# Editing a minibinder against an MmcQ/YjbR family protein

The target is an MmcQ/YjbR family DNA-binding protein, and the design is a helical minibinder of 83 residues.

Target sequence: MATLDDLRRTAERMPGSEERSTTGGAAWFVRGKPYAWECHPWPSVPADMREVIAAELVVGVKVADQVDALALVEMMPDVFLRTTTPWGEPKVAFRMAGIDDDHLIELVTEAWRMQAPKYLRREFDGEDG

Starting binder: MEEEFRRILEELVRAGKGEDAREVKKRIYEILFSVRPSIEEFEEFRRLLEELVRLAERAGRYTAEIEGTVKRMLRIARAAYER

In silico complex, binder last:
Amino acid sequence: MATLDDLRRTAERMPGSEERSTTGGAAWFVRGKPYAWECHPWPSVPADMREVIAAELVVGVKVADQVDALALVEMMPDVFLRTTTPWGEPKVAFRMAGIDDDHLIELVTEAWRMQAPKYLRREFDGEDG
Amino acid sequence: MEEEFRRILEELVRAGKGEDAREVKKRIYEILFSVRPSIEEFEEFRRLLEELVRLAERAGRYTAEIEGTVKRMLRIARAAYER
């Protein structure tokens, strides 16, 4: 089971990462672009997903493309949640209770990488370092 | 089946970005799911797939690191298939 503090610790390792409070909860940005966020049970969210978000901690992250999101939902449907906008901005949501620390680190790092400019990615990778 | 899967992974390396790469990735996941991987196998494969894309973008050509990554991905699929 992963906690919000686990997410915060992971995000602190990402160069240029900044936590902000939003109307939907905590969100993490790099150079003004969001890469991870607490999910909020907005009225526009499908009812079954809203119920999960209302009952437990659900986090959303950016992914490289929608194929990755669909693969995660298909392989681990108890952890990853379907969304109503699968062909919009590539992203996926998941239950923090169902994910381990290593997987959380991977997802958050990949999400940060999607949004981070090249010089921060090089800093993270240790190039020119 | 392994030779076919290798060719598709190599196709991803050549495709770069956009719709072509997305469609190749979709085929890759379809093949992976057909061998019913464990969650651990799926997550390791996903990590290697992301690494493969990064290596391809950085190098601009087929390198020894790319070959090594492809071989690891094929070993995962083979292990799942043979189980």

The site lies mainly on two helical stretches of the target, Val67 to Met75 and His103 to Met114, with nearby loop residues such as Asp65, Met76 and Asp100. All structures and outcomes here are computed, and none is measured at the bench. Each mutant is made from the parent, the best design so far, and compared with it.

## R46P

Proline replaces Arg46 in helix 3 of the starting binder, which has no reliable placement on the target. The result is a predicted loss. The mutant cannot be placed either, so contacts offer no explanation, though proline tends to disrupt helices.

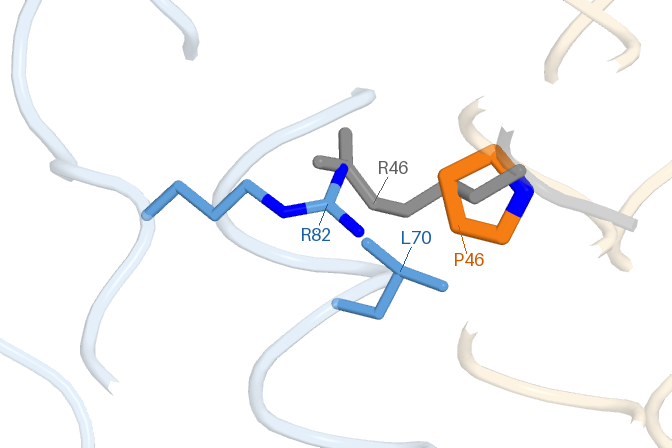
R46P near target Leu70 and Arg82, with the old binder laid onto the new pose, the old side chain gray, the new one orange and target residues blue. The close-ups each come from a single predicted structure, whose polar contacts are dashed; some don't hold up in repeat predictions, and the text doesn't count them.

## S38Q

Ser38, in a binder loop and with no known contacts, becomes glutamine. This too brings a predicted loss. The binding arrangement stays uncertain, leaving the cause open.

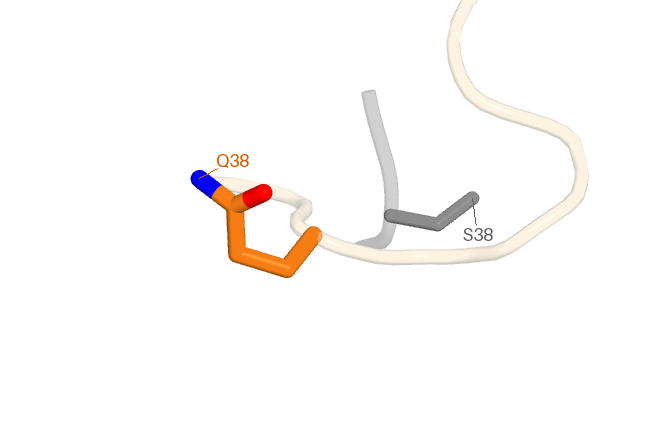
S38Q, with the old binder laid onto the new pose and no target residue near enough to draw.

## E50L

Leucine takes the place of Glu50 in helix 3 of the still unplaced binder. The predicted gain is large, and this mutant becomes the parent. The binder now settles into a defined position, with Leu50 against target Glu110. A glutamate here would probably repel that acidic neighbor, whereas leucine can rest against the carbon portion of its side chain.

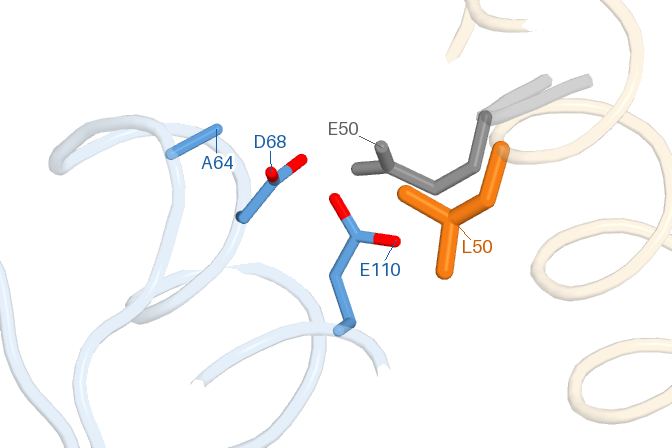
E50L with target Ala64, Asp68 and Glu110.

## S38L/R54D

Binder Ser38, which grazes target Met75, becomes leucine, while Arg54, which lies against the similarly charged target Arg113, becomes aspartate. Together they give a large predicted loss. The binder no longer docks reliably. Aspartate may be unwelcome near target Glu110, but the two edits cannot be separated.

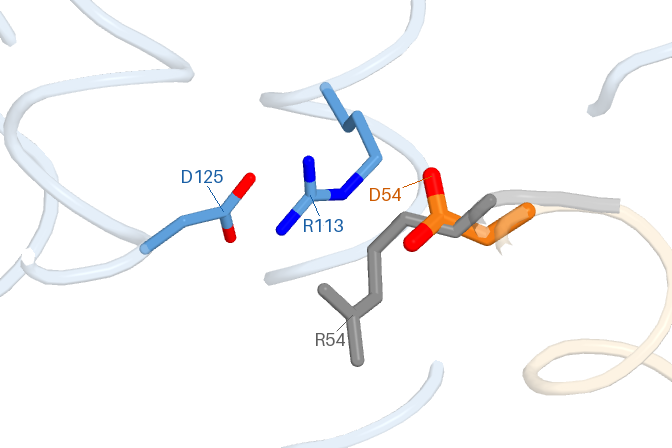
R54D laid onto the parent's pose, with target Arg113 and Asp125.

## F42S/R54E

The binder's Phe42 nestles among target Ala71, Leu72, Met75 and Met76. Here it becomes serine, and Arg54, beside target Arg113, becomes glutamate. A large predicted loss follows, with no dependable placement. Removing the ring from a hydrophobic patch is a plausible cause, although the charge reversal may contribute.

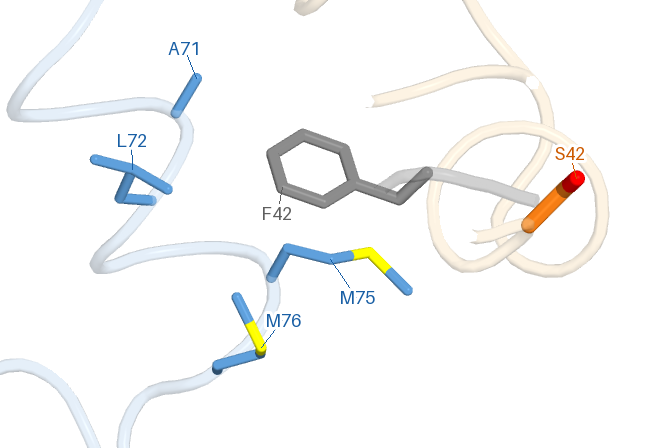
F42S laid onto the parent's pose, with target Ala71, Leu72, Met75 and Met76.

## I39P

Ile39, early in binder helix 3, touches target Met76. Changing it to proline produces a predicted loss. Pro39 touches target Met75 instead, and binder Glu43 now meets Met76. Isoleucine probably covers this greasy surface better than a compact proline and a charged glutamate do.

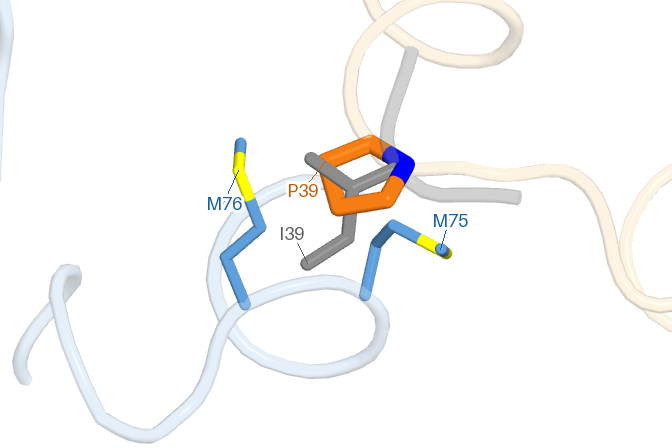
I39P with target Met75 and Met76.

## F42T

This time binder Phe42 changes alone, putting threonine where the ring meets target Ala71, Leu72, Met75 and Met76. The predicted loss is large, and the binder's position becomes uncertain. A short, polar side chain likely cannot fill the patch, which would also fit the earlier mutant containing serine.

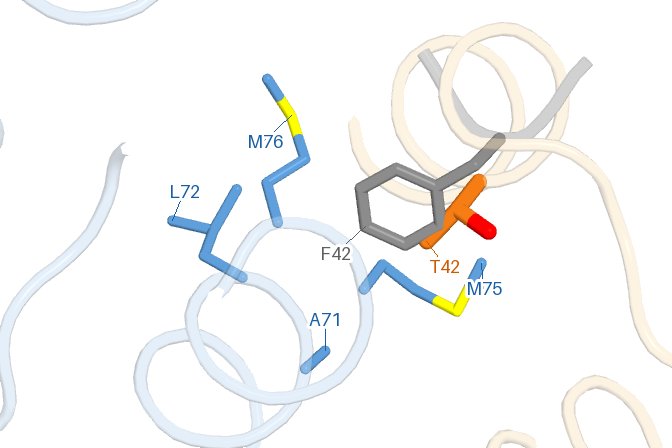
F42T with target Ala71, Leu72, Met75 and Met76.

## P37M

Pro37, in the loop before binder helix 3, rests on target Met75. Methionine in its place causes a large predicted loss and leaves no trustworthy pose. Both residues are nonpolar, so what matters may be proline's ability to hold the loop in shape.

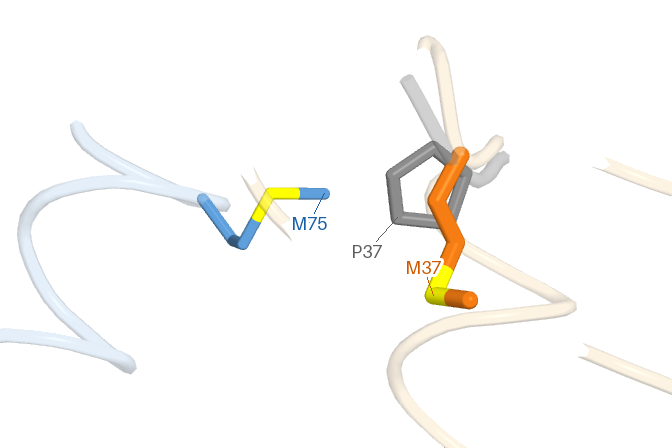
P37M with target Met75.

## P37M/L50E

Binder Pro37, beside target Met75, again becomes methionine, and Leu50, against target Glu110, reverts to glutamate. The pair registers a large predicted loss, with no settled placement. P37M does this by itself, so the reversion's share is unclear, though the E50L result suggests it is also harmful.

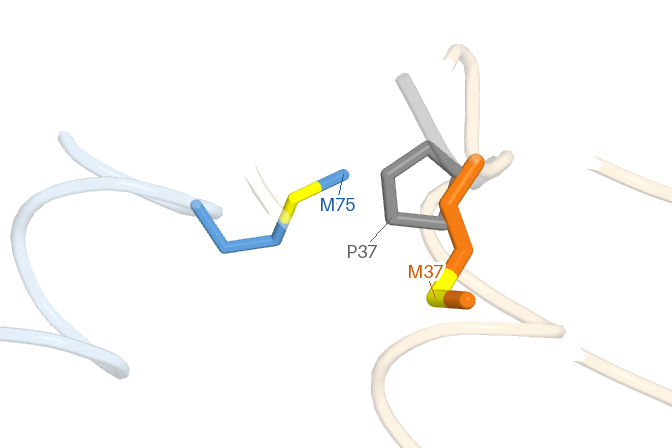
P37M in the double mutant, laid onto the parent's pose, with target Met75.

## F5L/R22L

Leucines replace binder Phe5 in helix 1, which has no consistent target contact, and Arg22 in helix 2, which touches target Asp65 and Val67. This is a predicted gain, and both edits carry forward.

Leu22 stays against Asp65, while Leu5 remains off the interface. Target Asp68 switches its salt bridge from binder Lys25 to Arg46. That rearrangement may seat helix 3 better, but neither edit can take individual credit.

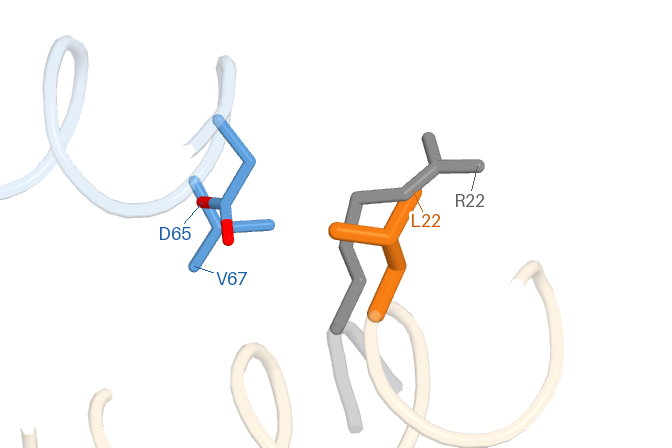
R22L with target Asp65 and Val67.

## R46V

In the new parent, Arg46 forms salt bridges with target Asp68 and Glu110 and leans on Leu72. Swapping it for valine leads to a large predicted loss.

Val46 makes no lasting contact, and binder Phe42 loses target Met76. Binder Lys25 and Tyr29 engage Asp68, apparently without making up the difference. Arginine's reach and positive charge both seem suited to this acidic spot.

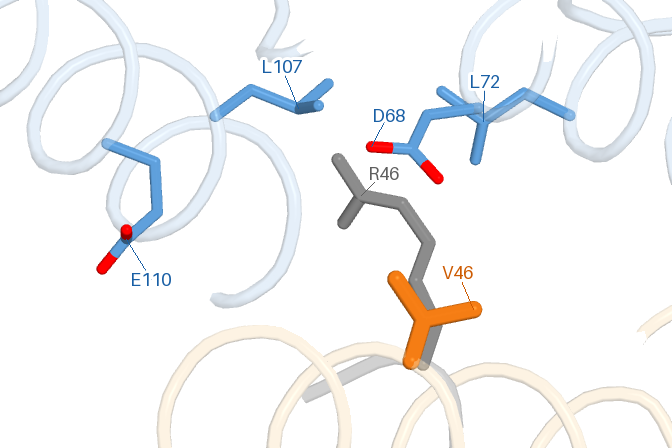
R46V with target Asp68, Leu72, Leu107 and Glu110.

## E43F

Binder Glu43, which touches and hydrogen bonds to target His103, becomes phenylalanine. A predicted gain makes this mutant the parent.

The ring reaches target Leu72, Met76, His103, Glu106 and Leu107, spanning both helical stretches. Binder Glu40 now hydrogen bonds to His103, close to the like charge of target Asp100. Binder Ile39 adds target Met75, while Phe42 gives up Met76. Broader nonpolar burial is the likely benefit.

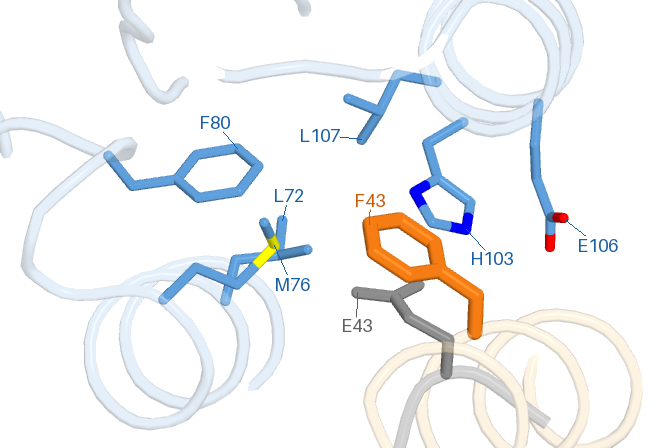
E43F with target Leu72, Met76, Phe80, His103, Glu106 and Leu107.

## K26Q/F33L

In binder helix 2, Lys26 touches target Val67, and Phe33 touches Ala71, Glu74 and Met75. They become glutamine and leucine, respectively. The prediction is essentially unchanged, so the parent stays.

Gln26 keeps Val67, and Leu33 keeps Glu74 and Met75 but loses Ala71. Binder Pro37 replaces Ile39 against Met75. A smaller hydrophobic residue appears adequate at position 33, at least in this pairing.

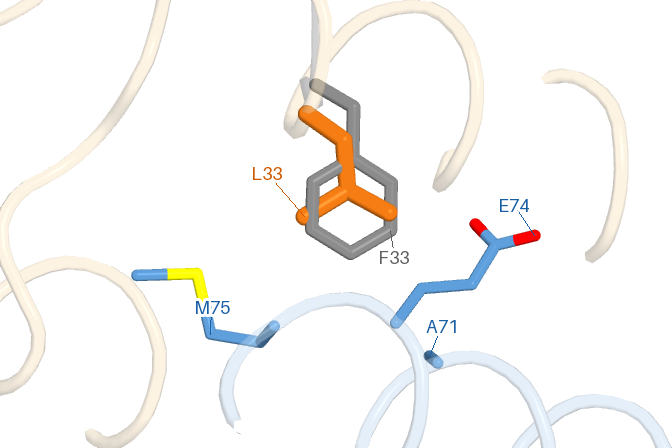
F33L with target Ala71, Glu74 and Met75.

## K26G

Glycine removes the side chain of binder Lys26, which lies on target Val67. Neither a clear gain nor a clear loss is predicted, and the edit is not kept. Gly26 only brushes Val67, suggesting that the lysine's contact contributes little.

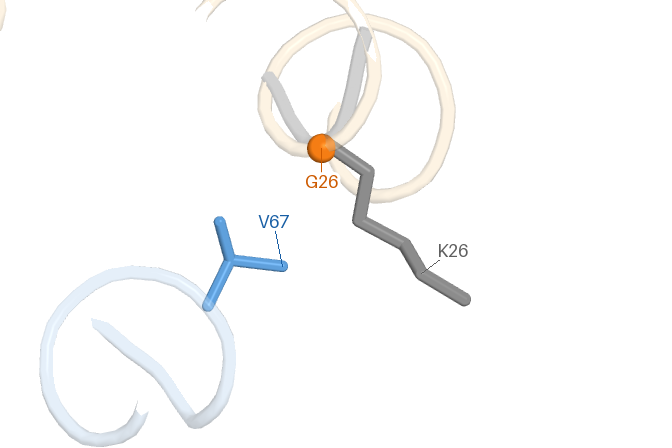
K26G with target Val67.

## R54Q

Binder Arg54, now salt bridged to target Glu110 and close to Arg113, becomes glutamine. The mutant comes out about level with the parent, which is retained. Gln54 has no persistent contact, while binder Arg46 gains a salt bridge to target Glu106. Losing an attraction and a repulsion together may roughly cancel out.

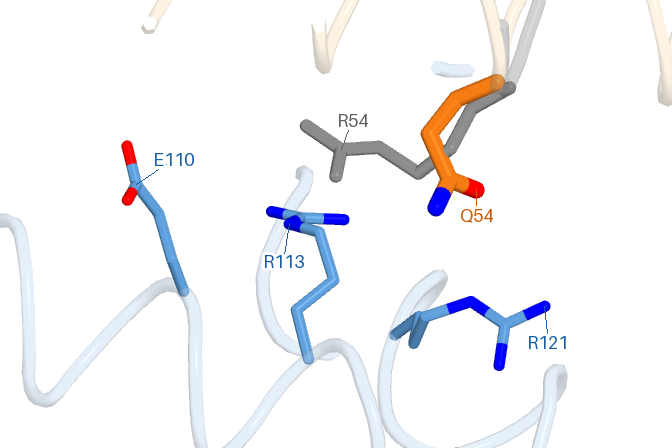
R54Q with target Glu110, Arg113 and Arg121.

## E40T

Threonine replaces binder Glu40, which hydrogen bonds to target His103 near the acidic Asp100. The predicted effect is neutral, and the parent stands. Thr40 scarcely reaches His103, and binder Arg47 loses target Glu106. Relief from charge repulsion may offset the lost contacts.

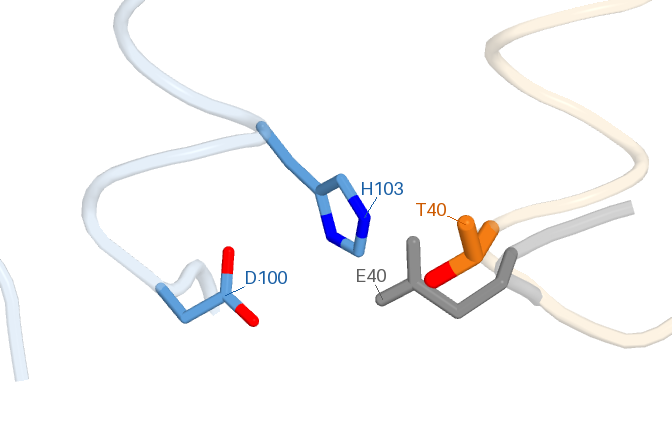
E40T with target Asp100 and His103.

## F5L/R22L/E43F/E50L

The best design overall carries these four edits. It shows a large predicted gain over the start and has a confidently modelled interface.

Final binder: MEEELRRILEELVRAGKGEDALEVKKRIYEILFSVRPSIEEFFEFRRLLLELVRLAERAGRYTAEIEGTVKRMLRIARAAYER

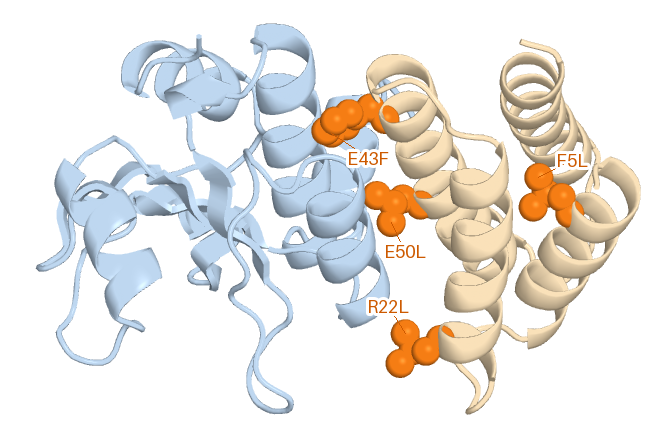
The final complex, with the target pale blue, the binder pale orange and side chains that differ from the start as orange spheres.

## What this target wants

The predictions favor an interface built around binder helix 3. Phenylalanines at positions 42 and 43 cover the hydrophobic patch around target Leu72, Met75 and Met76, flanked by binder Ile39. Position 46 does best with a long, positive arginine that reaches target Asp68, and position 50 with a nonpolar leucine against target Glu110 and Met114.

The edges look more tolerant. Binder positions 26, 33, 40 and 54 accept the smaller, uncharged residues tried, and leucine at 22 is favored together with leucine at 5.

The predictions argue against small polar residues at binder position 42, valine at 46, glutamate at 50 and proline at 39 or 46. They also favor keeping Pro37 and Ser38 in the loop. An acid at 54 deserves caution, although it appears only alongside other edits.